The target is a putative nickel-responsive regulator from Planctomycetota.

Target sequence: MSNIARFTVSIEEDLLERFDRYCQEESLATRSEAVRQLIHERLTNRAWETGHDEVAGTLTLVYDHHRPQLGQGLTKLQHDNTDLIIATTHIHLTHDTCLEVIILRGTARRLQQVAAQLKGMKGIIRGELVVARAGG

Starting minibinder sequence: SSEEEIAELLRELQEGLAKLEKQFEELEKIVEEMEKNGDSEESEERVDELAEAIDETSMYISEIQRKLNRLSDGGDGKKYVSIYFFFYP

Folding the sequences together gives this model.
């Protein structure tokens, strides 16, 4: 009795063309191998996003520098999370806006929570968290 | 004519599907033999070669379906093709 799982998928022509191009660019020998790899990668990334592993990351904020409540909120959040924050860099982009890059280390869950809190503050124009596995 | 062209493409599609089914039957036999007798470098290579052949047949079927889509008077809707893939432990 075989353990082969067979699948047939109906897919848009244009999406398949993009998928086949992806397979060529990634040097994947077959569509089956490509699909298995993508499933594995997505499930692994999902587990990492919800896992307990220590990660490093950057939180990039662009914000309105003329909002006094925002400055107080940023300071308070950084104070409340000093164990996560390794460094911060502050740059005036324009006379109205600032760029701040905060380097973080901690669990993925806590980094996501801090990023969400910061991004939700009034006066934040753009906020983006980029994370990388910190290793062992 | 386009009717004759469509009929020929449908025959080619049936032949491709039949080839695909034979390829899967062959794959199942190899995998069953590996489960009974254990894996070897030779049997793994046979599976890899057959997997590539199956992929080629699936791509051929997709191309036939693209040609049929070009000949259909389907209007503005999205056009679809089938892909065939598989996993084994």
């Amino acid at each position: 009795m075989s353990n082969i799982a067979r699948f047939t998928v109906s897919i848009e022509e244009d999406l398949l063309e993009r998928f086949d191009r992806y397979c060529q660019e990634e040097s994947l020998a077959t569509r089956s191998e490509a699909v298995r790899q993508l499933i594995h990668e997505r499930l692994t990334n999902r587990a990492w996003e919800t896992g307990h592993d220590e990660v490093a990351g950057t939180l990039t904020l662009v914000y309105d520098h003329h909002r006094p409540q925002l400055g107080q909120g940023l300071t308070k959040l950084q104070h409340d999370n000093t164990d996560l924050i390794i460094a911060t860099t502050h740059i005036h982009l324009t006379h109205d806006t600032c760029l701040e890059v905060i380097i973080l280390r901690g669990t993925a869950r806590r980094l996501q929570q801090v990023a969400a809190q910061l991004k939700g503050m009034k006066g934040i124009i753009r906020g983006e968290l980029v994370v990388a596995r910190a290793g062992g | 004519s386009s009717e004759e062209e469509i009929a020929e493409l449908l025959r080619e599609l049936q032949e491709g599907l039949a080839k695909l089914e034979k390829q899967f039957e062959e794959l199942e036999k190899i995998v069953e033999e590996m489960e009974k007798n254990g894996d070897s470098e030779e049997s793994e290579e046979r599976v890899d070669e057959l997997a590539e052949a199956i992929d080629e047949t699936s791509m051929y079927i997709s191309e036939i379906q693209r040609k049929l889509n070009r000949l259909s008077d389907g209007g503005d809707g999205k056009k679809y093709v089938s892909i065939y893939f598989f996993f084994y432990p």

Every structure and binding outcome described here is computed rather than measured.

Trial 1 applies p.Asp55Leu and p.Gln65Leu to the starting binder, the initial working design. In its second helix, Asp55 rests against target Thr30 and hydrogen-bonds to the backbone of target Arg31, while Gln65 grazes target Glu13. The pair is predicted to be severely damaging. No reliable complex emerges; the inability of a leucine side chain to hydrogen-bond is one possible cause.

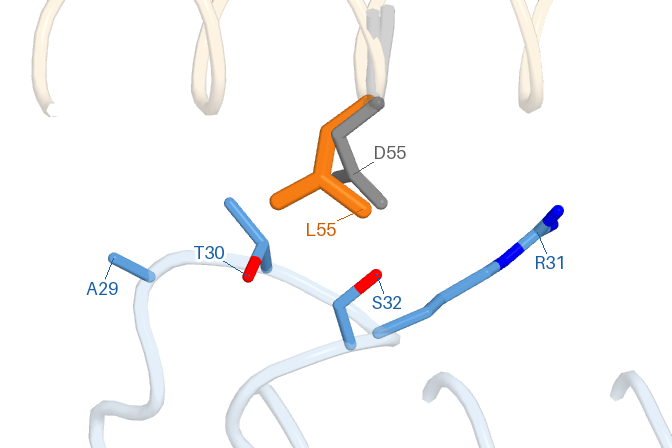
Binder p.Asp55Leu, overlaid on the earlier pose near target Thr30 and Arg31, with the old side chain gray, the new one orange and target residues blue. These views use one predicted model apiece and draw its polar contacts as dashes; a bond that most other predictions lack is treated as absent in the text.

Trial 2 combines p.Glu28Tyr and p.Asn69Ser. Binder Glu28 lies against target Ser2 and Ile4, and binder Asn69 hydrogen-bonds to target Glu13. The variant is a far poorer predicted binder. Its placement is uncertain, but tyrosine may crowd the target's N-terminus, or serine may fall short of the glutamate.

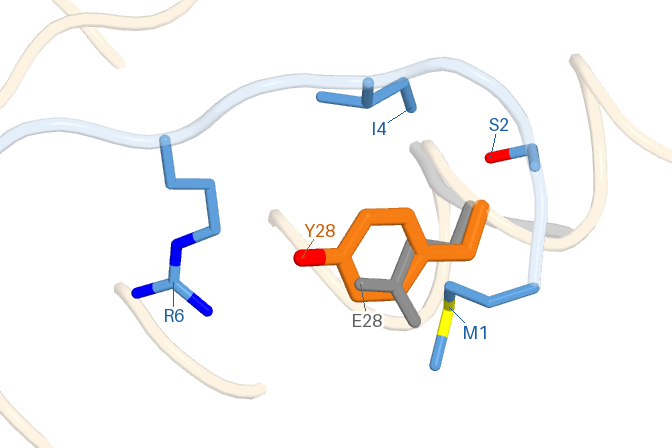
Binder p.Glu28Tyr beside target Ser2, Ile4 and Arg6.

Trial 3 introduces p.Phe24Glu and p.Val81Ile. Binder Phe24 contacts target Arg6; binder Val81 pairs with the backbone of target Ile11 and touches target Glu13 and Leu16. The modelled interaction gets weaker. Isoleucine preserves the valine's contacts. Binder Glu24 forms a salt bridge to target Arg6 while binder Glu21 loses its own, suggesting that the new charge merely replaces an existing partner.

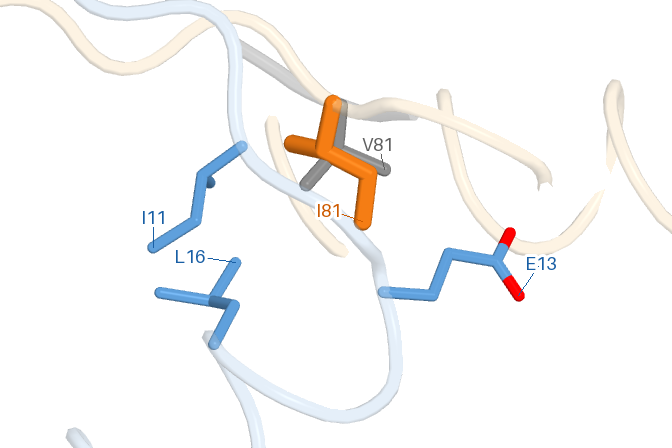
Binder p.Val81Ile with target Ile11, Glu13 and Leu16.

Trial 4 tests p.Ala51Lys and p.Arg66Ser. Binder Ala51 skims target Thr30, and binder Arg66 leans on target Glu13, close to the like charge of target Arg31. The variant underperforms badly in silico. It cannot be placed reliably, so any relief of repulsion is apparently outweighed, perhaps by lost packing or the added lysine.

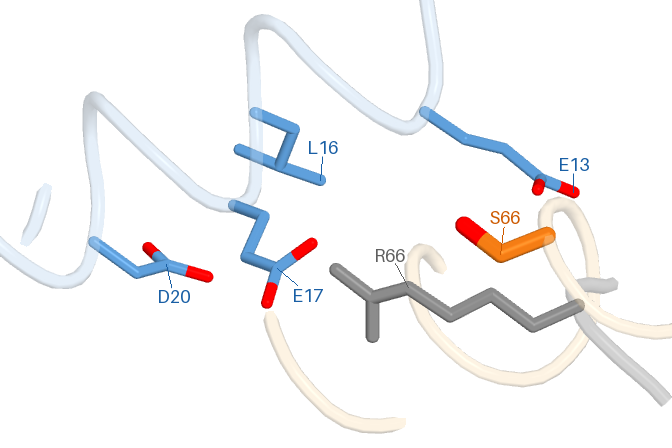
Binder p.Arg66Ser, overlaid on the earlier pose near target Glu13 and Glu17.

Trial 5 makes p.Glu28Asp and p.Tyr80Ala, at binder sites that contact target Ser2 and Ile4, and target Ile11 and Glu12, respectively. The result is a poorer predicted binder. The aspartate hydrogen-bonds to target Ser2 and forms a salt bridge with target Arg6 but leaves target Ile4, and the alanine hardly reaches the target. New polar contacts seem not to repay the lost packing.

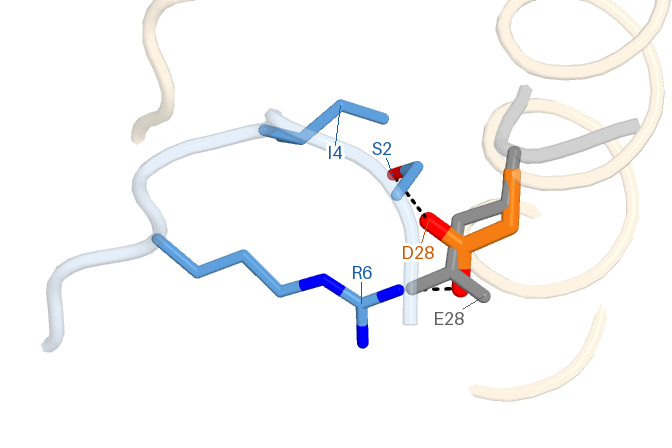
Binder p.Glu28Asp with target Ser2, Ile4 and Arg6.

In trial 6, p.Asp55Ser and p.Ser58Gly replace binder residues that both hydrogen-bond to target Arg31. The modelled interaction gets much weaker. No dependable binding mode is found, possibly because the shortened residues release that arginine and glycine loosens the helix.

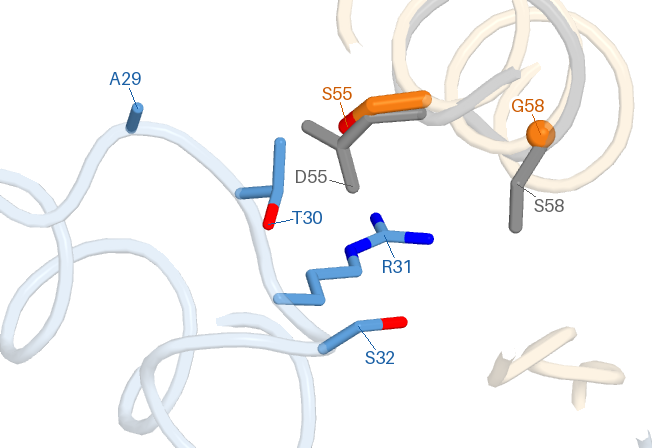
Binder p.Asp55Ser and p.Ser58Gly near target Thr30 and Arg31.

Trial 7 pairs p.Phe24Tyr with p.Phe86Met. Binder Phe24 lies against target Arg6, and binder Phe86 against target Ile4 and Ser32. These mutations are predicted to be damaging. Tyrosine keeps the arginine contact, whereas methionine retains only a backbone hydrogen bond to target Ser32. Binder Val31 also loses target Ile4, so reduced cover of this hydrophobic residue may contribute.

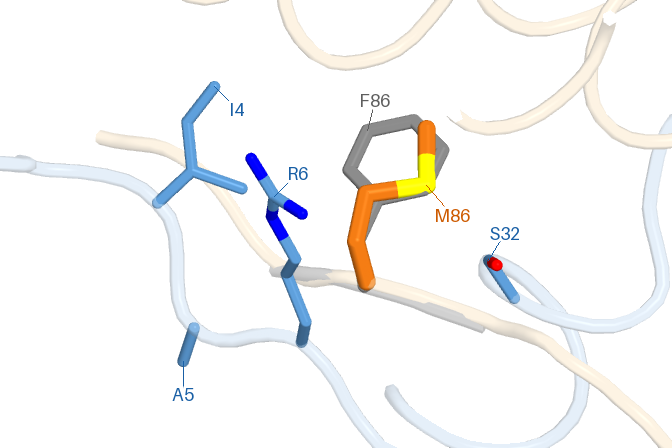
Binder p.Phe86Met among target Ile4, Arg6 and Ser32.

Trial 8 examines p.Leu27Ile and p.Ser62Met. Binder Leu27 touches target Ile4, and binder Ser62 hydrogen-bonds to target Arg31. A much poorer predicted binder results. Its contacts cannot be assigned with confidence, although methionine plausibly fits badly where a small hydroxyl served, and β-branched isoleucine is less suited to a helix.

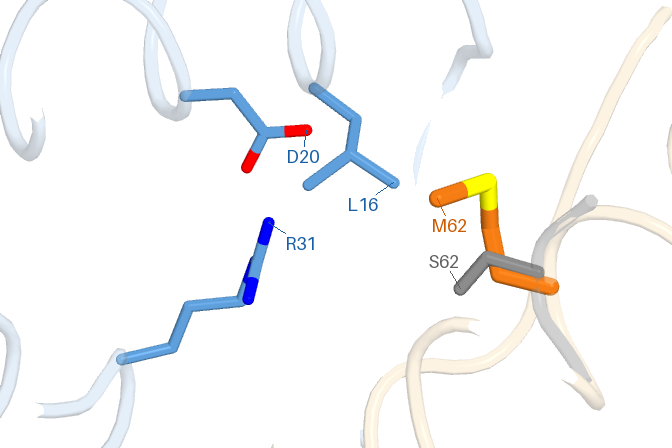
Binder p.Ser62Met near target Leu16, Asp20 and Arg31.

Trial 9 consists of p.Arg70Gly and p.Pro89Ala. Binder Arg70 forms a salt bridge with target Glu13, and binder Pro89 touches target Asn3. The pair is predicted to be tolerated, with no clear gain, and is not adopted. The salt bridge disappears, while alanine, which has the amide hydrogen that proline lacks, adds a backbone hydrogen bond to target Asn3. The effects may cancel, or both may be small.

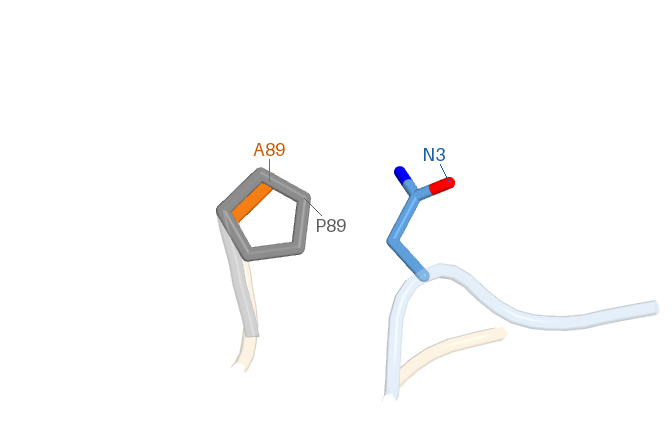
Binder p.Pro89Ala beside target Asn3.

Trial 10 places p.Val81Ser and p.Phe85His in the binder's strand. The valine contacts target Glu13 and Leu16, and the phenylalanine sits among target Phe7, Val9, Ser32 and Val35. In silico, the variant underperforms by a wide margin. It has no well-defined position on the target, probably because polar side chains suit this largely hydrophobic surface poorly.

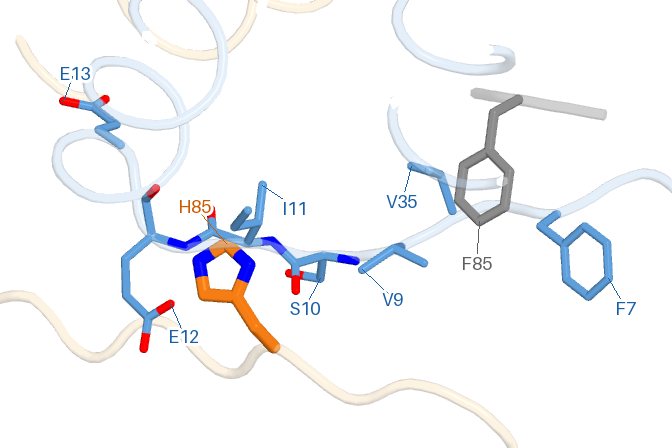
Binder p.Phe85His, overlaid on the earlier pose near target Phe7, Val9 and Val35.

Trial 11 introduces p.Phe85Val and p.Phe86Gln, replacing the ring at that same surface and its neighbour against target Ile4 and Ser32. The modelled interaction weakens. Both backbone hydrogen bonds persist, but valine no longer reaches target Val9, and glutamine trades its packing for a hydrogen bond to target Ser32. Reduced nonpolar contact is a likely explanation.

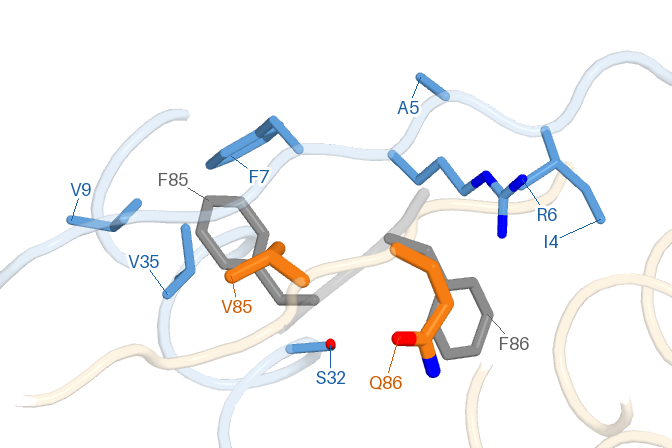
Binder p.Phe85Val and p.Phe86Gln with target Ile4, Phe7, Val9 and Ser32.

Trial 12 combines p.Arg66Trp and p.Phe87His. Binder Arg66 contacts target Glu13, while binder Phe87 nestles among target Phe7, Val35, Arg36 and Ile39. The combination is predicted to be highly damaging. No trustworthy complex is obtained; histidine may be too polar for its site, or tryptophan too bulky.

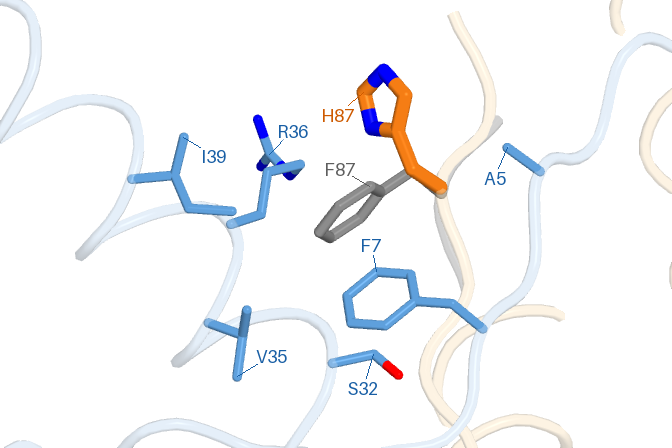
Binder p.Phe87His among target Phe7, Val35, Arg36 and Ile39.

In trial 13, p.Phe24His and p.Lys79His alter binder residues touching target Arg6 and Glu13, respectively. The variant is a far poorer predicted binder. Both histidines keep the original contacts, and packing elsewhere shows gains as well as losses, so the contacts do not explain the size of the decline.

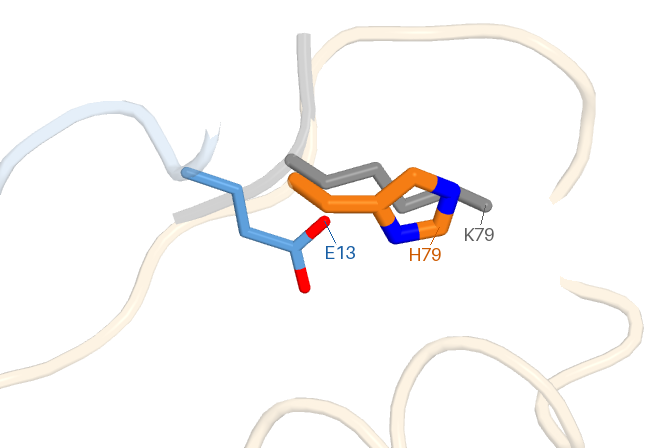
Binder p.Lys79His beside target Glu13.

Trial 14 tests p.Ala51His and p.Phe87Glu. The alanine only brushes target Thr30, whereas the phenylalanine lies against target Phe7, Val35, Arg36 and Ile39. The modelled interaction becomes much weaker. The binder's position is unresolved, but burying a carboxylate among hydrophobic residues is a plausible penalty, consistent with the histidine at binder position 87 in trial 12.

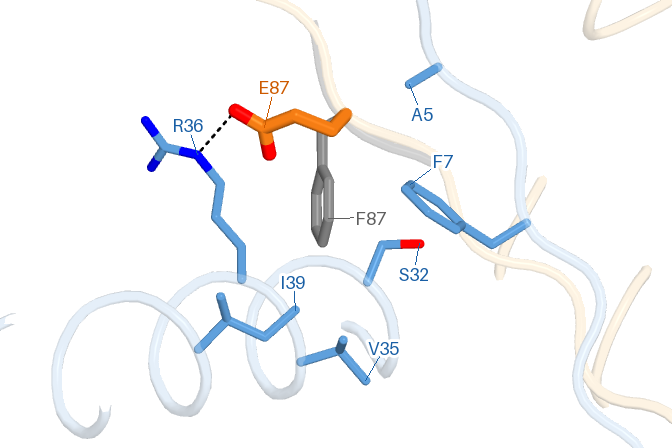
Binder p.Phe87Glu among target Phe7, Val35, Arg36 and Ile39.

Trial 15 makes p.Ile83Tyr and p.Pro89Leu. Binder Ile83 touches target Val9, Leu16 and Arg31, and binder Pro89 touches target Asn3. This variant underperforms in silico. Tyrosine additionally reaches target Phe19 and Val35, and leucine reaches target Ile4 and Ala5, but binder Glu28 and Val81 lose some packing. The larger residues may gain contacts by displacing other parts of the interface.

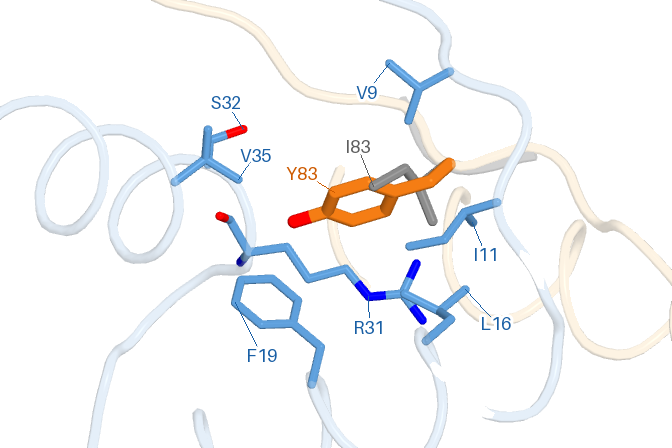
Binder p.Ile83Tyr with target Val9, Leu16, Phe19 and Arg31.

Trial 16 pairs p.Glu21Asp with p.Ser58Leu. Binder Glu21 forms a salt bridge with target Arg6, and binder Ser58 hydrogen-bonds to target Arg31. Together the mutations are predicted to be strongly damaging. Both interactions vanish, presumably because aspartate is too short and leucine has no hydroxyl, and packing on target Ile4 also diminishes.

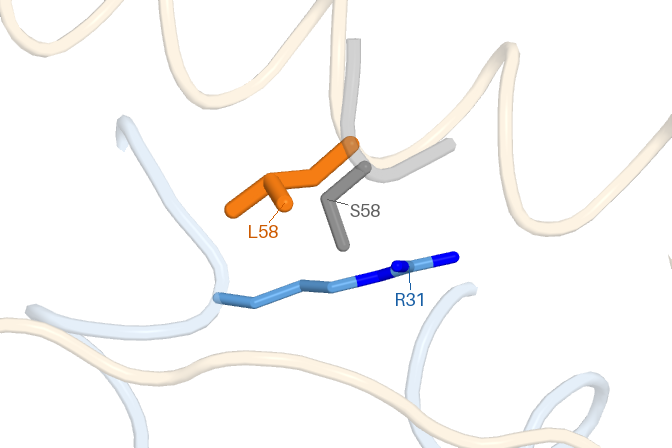
Binder p.Ser58Leu beside target Arg31.

Trial 17 applies p.Tyr60Glu and p.Tyr84Asp to the still unchanged working design. Binder Tyr60 has no persistent target contact, and binder Tyr84 rests on target Thr8. The variant outperforms the working design in silico and replaces it. Binder Asp84 forms a salt bridge with target Arg6 and a hydrogen bond with target Thr8, while binder Glu60 stays off the interface. This polar match may outweigh contacts lost by binder Ser58 and Val81, although neither mutation is tested alone.

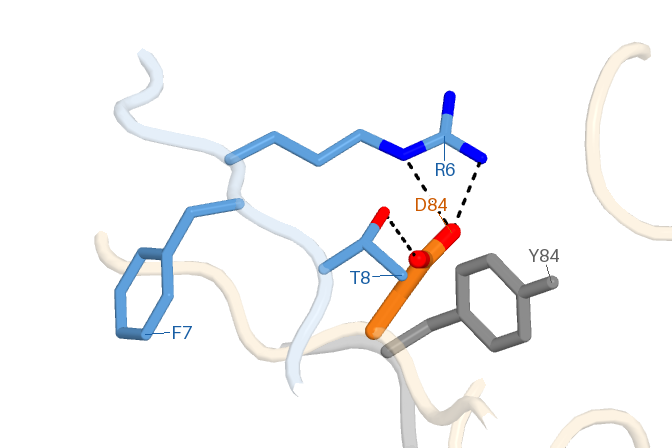
Binder p.Tyr84Asp with target Arg6, Phe7 and Thr8.

Trial 18 adds p.Glu35Ala and p.Ile83Val. In the working design, Glu35 hydrogen-bonds to target Asn3, and Ile83 pairs with the backbone of target Val9 and touches target Leu16. The pair is predicted to be advantageous and is carried forward. Valine keeps those contacts, and alanine scarcely meets the target. Binder Glu28 and Val31 now engage target Asn3, and binder Ser58 regains its bond to target Arg31, suggesting that smaller side chains let the helices settle more closely.

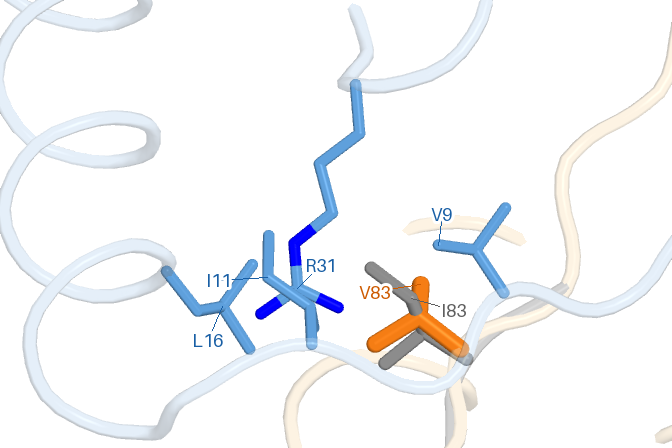
Binder p.Ile83Val with target Val9, Ile11, Leu16 and Arg31.

Trial 19 introduces p.Glu21Ile and p.Phe24Leu where the binder meets target Arg6 through a salt bridge and an aromatic ring. Relative to the updated working design, the modelled interaction gets far weaker. No reliable arrangement is found, perhaps because aliphatic side chains offer arginine neither a countercharge nor an aromatic face.

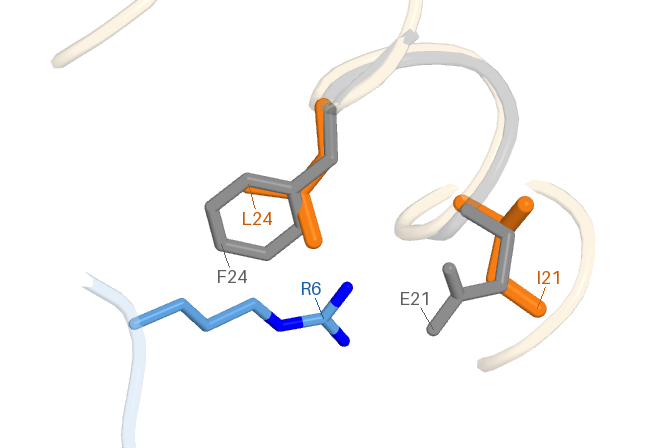
Binder p.Glu21Ile and p.Phe24Leu, overlaid on the earlier pose beside target Arg6.

The best design is that of trial 18, carrying p.Glu35Ala, p.Tyr60Glu, p.Ile83Val and p.Tyr84Asp. It is a far better predicted binder than the starting design, and its interface is modelled with confidence.

Final sequence: SSEEEIAELLRELQEGLAKLEKQFEELEKIVEEMAKNGDSEESEERVDELAEAIDETSMEISEIQRKLNRLSDGGDGKKYVSVDFFFYP

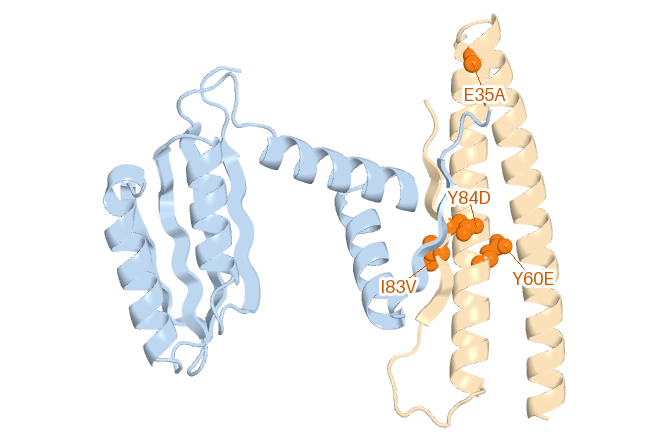
The final complex, with the target pale blue, the binder pale orange and side chains that differ from the start as orange spheres.

The predictions favor a binder strand, residues 81 to 87, that pairs with the target backbone from Ala5 to Ile11. On that strand, Phe85 and Phe87 cover the hydrophobic surface formed by target Phe7, Val9, Val35 and Ile39, and a compact Val83 meets target Leu16. Binder Tyr80 and Phe86 add aromatic packing. Target Arg6 is best served by acidic binder residues, Glu21 and Asp84, together with the ring of binder Phe24. Around target Arg31, the models favor short hydrogen-bonding side chains, as in binder Asp55, Ser58 and Ser62. Binder Leu27, Glu28 and Val31 hold the target's N-terminal segment, while binder Arg66, Asn69 and Lys79 meet target Glu13.

Because mutations come in pairs throughout, preferences at single positions remain inferences. With that caveat, the predictions argue against polar or smaller residues at binder positions 85 and 87, a bulky ring at 83, and removing the partners of target Arg6 or Arg31. They favor side chains that match the local size and chemistry of the target over those that simply add contacts.